# A helical minibinder against a PH domain-containing protein

The starting design was a 64-residue minibinder that laid its third helix across several strands and an adjoining loop of a PH domain-containing protein from Thalassiosirales.

Target sequence: MMKKAAAVLLCIAFTTVNGFQVTSGLTRIGGDSRPSLNGPTSFQLFESSPNTETDSDATVSKAQRILDEFHASNLPFRIVVIGNGAILETTSKLGPKSKSSVSPKTGDKLLTFASEDASFEFHVKVDQITKITFVTSERPLPDGESKTMRVSRFLNEKGEPMCSLILADSSDESAQWFDGMNERYGQEVNL

Starting binder sequence: SARELSRKMLEEALEKYGLEDVGEIQDRAEKAFRELGASEDEVRRLTMQFLAEFVEEWLVIYGR

Computed backbone of the complex, before any changes:
């Protein structure tokens, strides 16, 4: 007997609320590239990504550091989550609130971003992220113009997308921010 | 190859379909990857990556 595969209404808002609010900390970027470190002139430890840390976990995963940069950018992203039977798309900053927590039941590490009024909440199981991509591409439009797409995709260990963050703002400043992320991390970050 | 098939399907889907058609697009992609000989785990992975790409591009081209 055939299942009724409904073309399901895709406007289901999906929120999971944990109630934990932890602001990401920042690691100081001391971009001192002075070669006064003679001998091996250091690799110039470009104090690279801001690390947001709390004192409860001295080691923050690379996936969390990258997400903390999206949060710190204060830029809007078109956020896409494709669920089983629904697609959620919304445009929001990842913030201004952010919180890192560990589920007491499962031990899963969660990173939560929320708007001030909690109308937007986004909860990510950071430990499930195994690959992050940064892709800039040109998409020709029917009218002969083109648009530049700047997309970051977060993939789990099965290679399935957990979410996509599309740069929503077309300003040069926003584009430079994304291009800087792409330059520092490369097009594919394997975790 | 699966990458070539995915690219071809993407161009066709962007011409013919909108976000309201995602269920049909998913079914067509699953069938196509299955016919290519992919295992069921690979069918799921390839289909979900294809869907993500379709939604991303659709939103950039036609979304606000």
């Amino acid at each position: 007997m055939m299942k009724k595969a409904a073309a399901v209404l895709l406007c289901i808002a999906f929120t999971t609320v944990n109630g934990f609010q932890v602001t990401s900390g920042l690691t100081r970027i001391g971009g001192d590239s002075r070669p006064s470190l003679n001998g091996p002139t250091s690799f110039q430890l470009f104090e690279s990504s801001p690390n947001t840390e709390t004192d409860s976990d001295a080691t923050v995963s690379k996936a969390q550091r990258i997400l903390d940069e999206f949060h710190a950018s204060n830029l809007p992203f078109r956020i896409v989550v494709i669920g089983n039977g629904a697609i959620l798309e919304t445009t929001s900053k990842l913030g201004p609130k952010s919180k890192s927590s560990v589920s007491p039941k499962t031990g899963d590490k969660l990173l939560t971003f929320a708007s001030e009024d909690a109308s937007f909440e986004f909860h990510v199981k950071v430990d499930q992220i195994t690959k992050i991509t940064f892709v800039t591409s040109e998409r020709p439009l029917p009218d002969g113009e083109s648009k530049t797409m700047r997309v970051s995709r977060f993939l789990n260990e099965k290679g399935e997308p957990m979410c996509s963050l599309i740069l929503a703002d077309s300003s040069d400043e926003s584009a430079q921010w994304f291009d800087g992320m792409n330059e520092r991390y490369g097009q594919e970050v394997n975790l | 190859s699966a990458r070539e098939l995915s690219r071809k399907m993407l161009e066709e889907a962007l011409e013919k379909y909108g976000l309201e058609d995602v269920g049909e697009i998913q079914d067509r992609a699953e069938k196509a990857f299955r016919e290519l000989g992919a295992s069921e785990d690979e069918v799921r992975r390839l289909t979900m990556q294809f869907l993500a790409e379709f939604v991303e591009e659709w939103l950039v081209i036609y979304g606000r």

At one end of that helix, Arg44, Arg45 and Gln49 met the target loop spanning Lys158 to Pro161. In the middle, binder Val55 rested on target Val80, Ile82 and Ile87, and binder Glu56 paired with target Arg153. Farther along, binder Glu57 and Ile61 met target Arg139.

Each candidate carried mutations in the binder and was compared with the baseline, the best design up to that point. All structures and binding effects were computed rather than measured, and may be mistaken.

## 1. Positions 22 and 64

Mutating valine 22 to glutamine and arginine 64 to glutamine had a neutral predicted effect. Gln22, on the second helix, kept the contact with target Ile87 and added a hydrogen bond to the target's Gly83 backbone, while position 64 stayed peripheral. Neither mutation was kept.

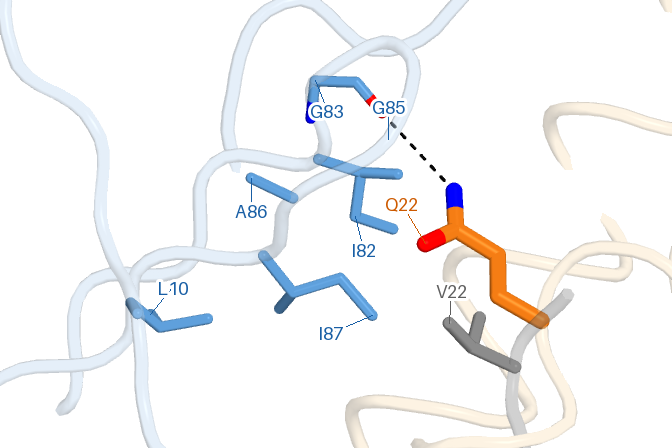
Valine 22 to glutamine near target Gly83 and Ile87, with the old side chain gray, the new orange and target residues blue. Throughout, dashed lines are the polar contacts of just the one model drawn; the description keeps to bonds found in a majority of the models.

## 2. Positions 44 and 48

Arginine 44 to lysine with methionine 48 to phenylalanine was predicted to destabilize the complex. Arg44 had formed a salt bridge with target Glu160, and Met48 had grazed target Ile82 and Pro161. The candidate could not be placed reliably, leaving the cause unresolved.

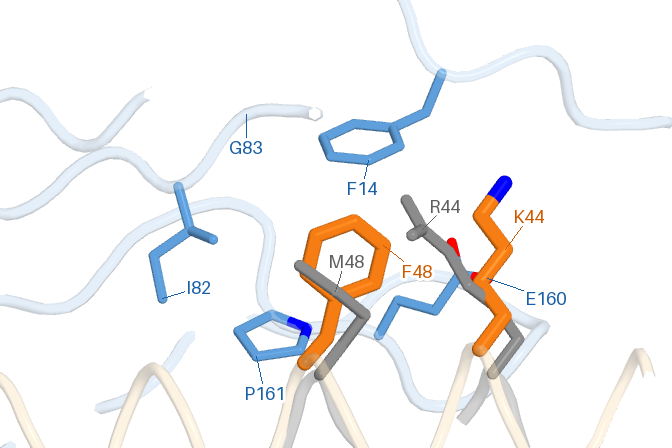
Arginine 44 to lysine and methionine 48 to phenylalanine near target Ile82, Glu160 and Pro161.

## 3. Position 64

Arginine 64 to asparagine left predicted stability about level and was not retained. The terminal residue gained a hydrogen bond to target Arg78, but through its backbone, suggesting that the side chain mattered little.

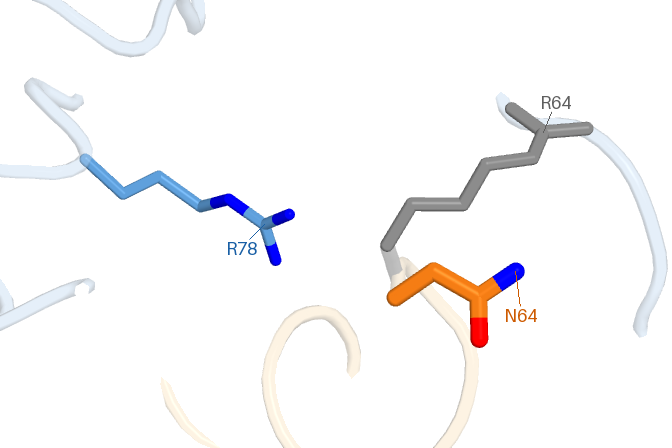
Arginine 64 to asparagine beside target Arg78.

## 4. Position 61

The predicted effect of isoleucine 61 to glutamine was negative. Ile61 had lain against target Arg139 and Leu141, and the candidate had no dependable pose. In this setting, an amide apparently could not replace that nonpolar contact.

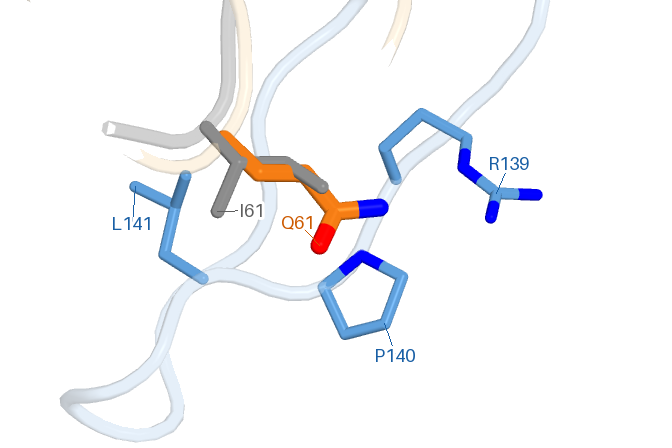
Isoleucine 61 to glutamine near target Arg139, Pro140 and Leu141.

## 5. Position 45

Changing arginine 45 to aspartate was predicted to destabilize the complex. Arg45 had leaned on target Lys158 and Gly159. A carboxylate here might be repelled by target Glu160, although no trustworthy pose emerged to support this.

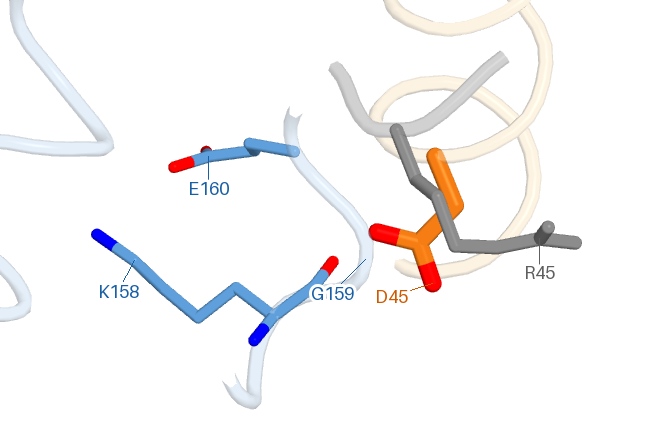
Arginine 45 to aspartate beside target Lys158, Gly159 and Glu160.

## 6. Positions 14 and 19

Together, leucine 14 to tryptophan and leucine 19 to aspartate had a negative predicted effect. Leu14 had only brushed target Arg139, and Leu19, in a loop, had made no lasting target contact. The binder's placement became uncertain, perhaps because added bulk or charge disturbed its own fold.

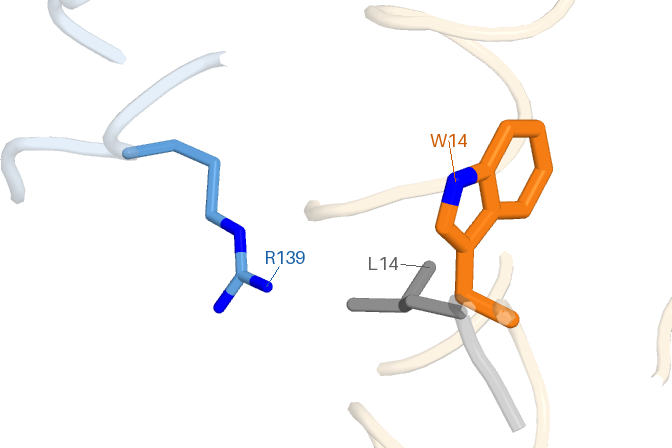
Leucine 14 to tryptophan near target Arg139, with the candidate overlaid on the earlier pose.

## 7. Position 52

Alanine 52 to methionine was predicted to stabilize the complex. The alanine had touched target Arg153 and Pro161; in a shifted pose, methionine reached target Val80, Ile82, Pro161, Cys163 and Ser164. Its long, flexible side chain probably filled a largely nonpolar space that a methyl group could not. This candidate became the baseline.

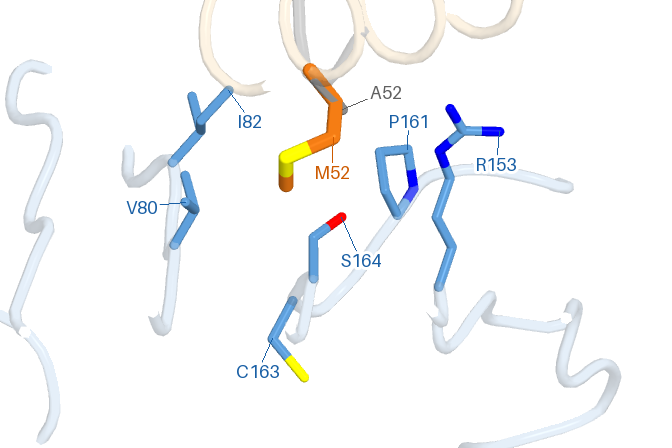
Alanine 52 to methionine among target Val80, Ile82, Pro161, Cys163 and Ser164.

## 8. Positions 57 and 60

The predicted effect of glutamate 57 to alanine with valine 60 to alanine was neutral. The salt bridge from position 57 to target Arg139 disappeared, as did the contact from position 60 to target Lys147. Both alanines settled against that arginine, possibly compensating. The baseline stood.

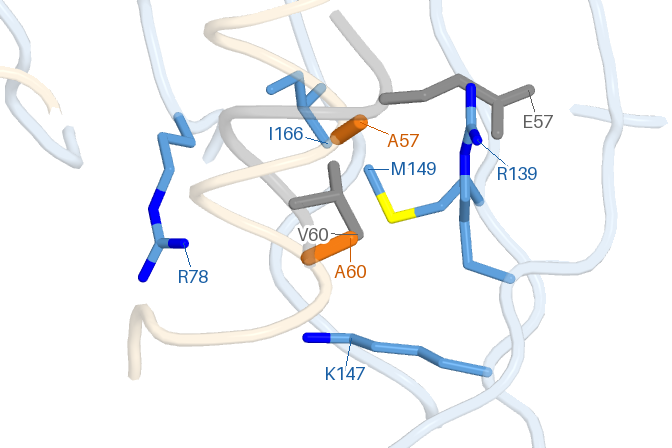
Glutamate 57 to alanine and valine 60 to alanine near target Arg139, Lys147 and Met149.

## 9. Positions 49 and 51

Glutamine 49 to asparagine with leucine 51 to arginine had a positive predicted effect. The shorter amide preserved the hydrogen bond to the target's Gly159 backbone and added contact with its Pro161. Arg51 lay against target Ile82, which leucine had only skimmed, plausibly using the hydrocarbon part of its side chain. The pose also shifted, and neither mutation could be credited alone. Both entered the baseline.

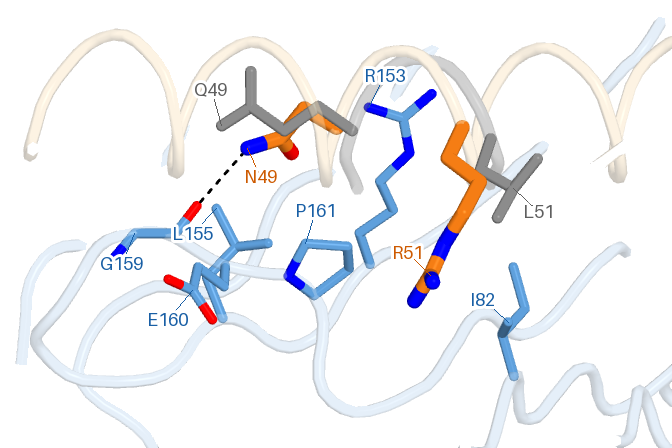
Glutamine 49 to asparagine and leucine 51 to arginine near target Ile82, Gly159 and Pro161.

## 10. Positions 45 and 48

Combining arginine 45 to asparagine with methionine 48 to arginine was predicted to destabilize the complex. Asn45 gained hydrogen bonds to the target backbone at Lys158 and Gly159, while Arg48 touched target Glu160 as methionine had, without a salt bridge. These contacts did not explain the loss.

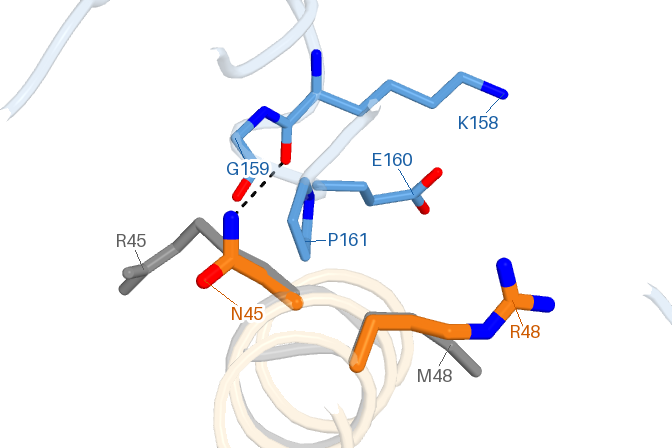
Arginine 45 to asparagine and methionine 48 to arginine along target Lys158 to Pro161.

## 11. Positions 36 and 45

Predicted stability hardly changed with leucine 36 to glutamate and arginine 45 to serine. Position 36 stayed outside the interface. Ser45 replaced arginine's packing against target Gly159 with a hydrogen bond to its backbone, apparently an even trade. Neither mutation was adopted.

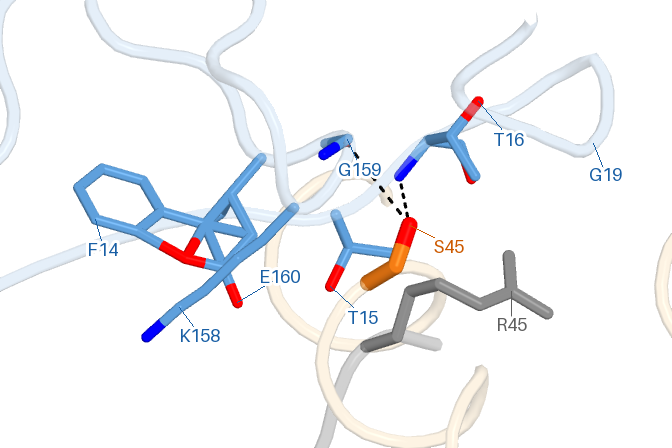
Arginine 45 to serine near target Lys158, Gly159 and Glu160.

## 12. Position 51

For arginine 51 to phenylalanine, the predicted effect was negative. The ring reached target Ile87 as well as Ile82, but the binder shifted, separating its Asn49 from target Pro161 and its Val55 from target Ile82. Accommodating a rigid ring may have cost more than the extra contact returned.

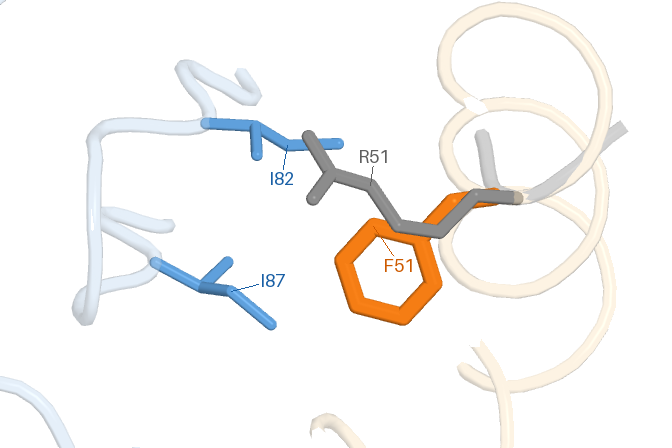
Arginine 51 to phenylalanine beside target Ile82 and Ile87.

## 13. Position 48

Methionine 48 to leucine was predicted to make little difference. Leucine maintained contact with target Glu160 and added target Pro161, suggesting that a similarly sized aliphatic group served equally well. Methionine stayed in the baseline.

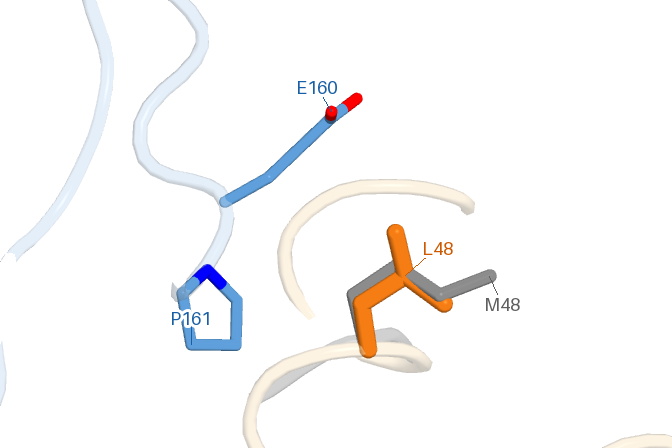
Methionine 48 to leucine beside target Glu160 and Pro161.

## 14. Positions 44 and 51

Arginine 44 to lysine with arginine 51 to histidine was predicted to destabilize the complex severely. Lys44 lost the salt bridge to target Glu160, while His51 still met target Ile82. Lysine keeps the charge but lacks arginine's reach and forked hydrogen-bonding group, which may have mattered. The ring at position 51 could also have contributed.

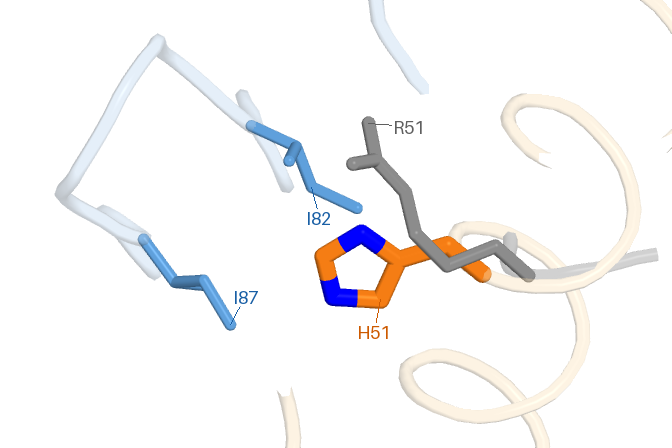
Arginine 51 to histidine beside target Ile82 and Ile87.

## 15. Positions 6 and 52

Serine 6 to tyrosine and methionine 52 to asparagine jointly gave a negative predicted effect. Tyr6 made a new contact with target Val17, but Asn52 retained only target Ile82 and Pro161, losing Val80, Cys163 and Ser164. A short polar group in this nonpolar space seemed the likelier cause, though it was not tested alone.

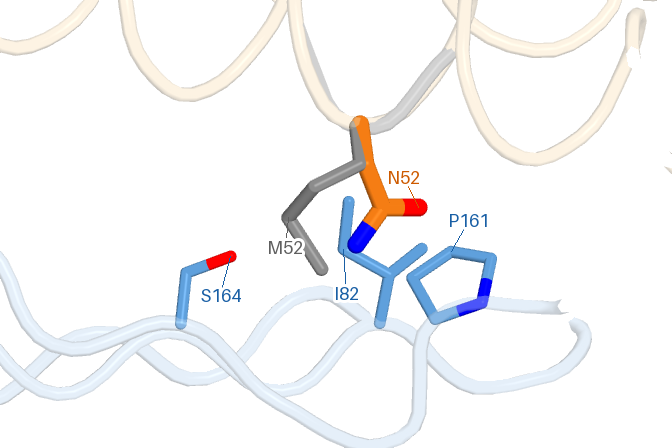
Methionine 52 to asparagine near target Ile82, Pro161 and Ser164, with the old binder overlaid on the new pose.

## 16. Positions 55 and 57

Valine 55 to threonine with glutamate 57 to arginine was predicted to destabilize the complex. Thr55 still touched target Ile82 and Ile87 but brought a hydroxyl to that hydrophobic surface. Arg57 stayed against target Met149 but replaced the salt bridge to target Arg139 with a like charge. Either mismatch could have been responsible.

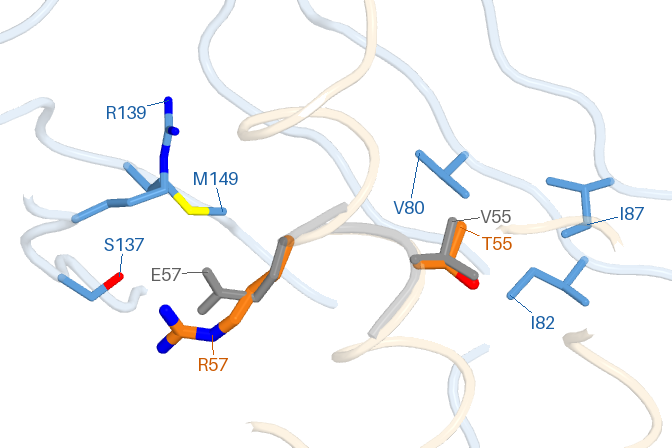
Valine 55 to threonine and glutamate 57 to arginine near target Ile82, Ile87, Arg139 and Met149.

## 17. Positions 57 and 61

The predicted effect of glutamate 57 to alanine with isoleucine 61 to glutamine was positive, and both were kept. Ala57 gave up the salt bridge and rested against target Arg139. Where isoleucine had simply touched target Arg139 and Pro142, Gln61 hydrogen-bonded to that arginine and to the target's Pro140 backbone. In the shifted pose, binder Tyr62 met target Pro142.

The same glutamine had been unfavorable in candidate 4. Removing Glu57 may have freed target Arg139 for a new partner, although the baseline had also changed at positions 49, 51 and 52.

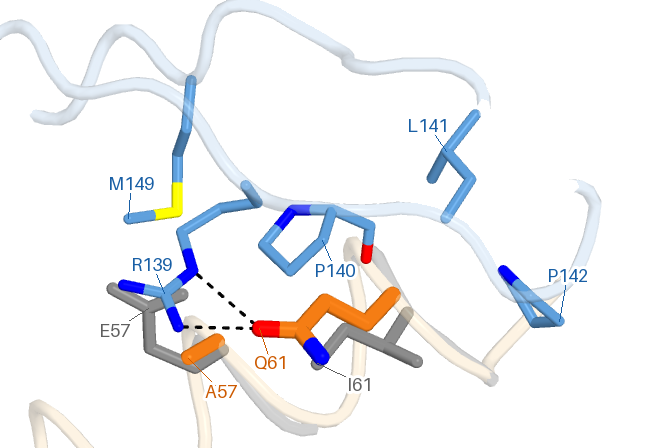
Glutamate 57 to alanine and isoleucine 61 to glutamine near target Arg139, Pro140 and Pro142.

## The resulting design and the target's preferences

Candidate 17 was the best overall, with a strongly positive predicted effect relative to the start. It carried Asn49, Arg51, Met52, Ala57 and Gln61.

Final binder sequence: SARELSRKMLEEALEKYGLEDVGEIQDRAEKAFRELGASEDEVRRLTMNFRMEFVEAWLVQYGR

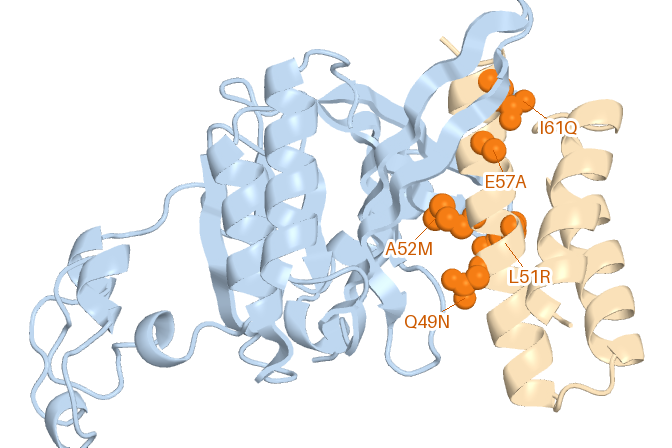
The final complex, with the target pale blue, the binder pale orange and side chains differing from the start as orange spheres.

The predictions favored an interface carried by the third helix, with a nonpolar center: a long, flexible side chain at position 52 reaching target Val80, Ile82 and Cys163, and valine at 55. Binder Glu56, paired with target Arg153, and Leu59, near target Arg78, persisted but were never varied.

Toward the target's Glu160 loop, the favored binder had arginine at 44, an aliphatic residue at 48, and a short amide at 49 together with arginine at 51. Beside target Arg139, it combined a small residue at 57 with a hydrogen-bonding amide at 61.

The predictions disfavored aspartate at 45, phenylalanine at 51, and glutamine at 61 as a lone change to the starting design. Less certainly, because the mutations came in pairs, they argued against lysine at 44, polar groups at 52 or 55, and positive charge at 57.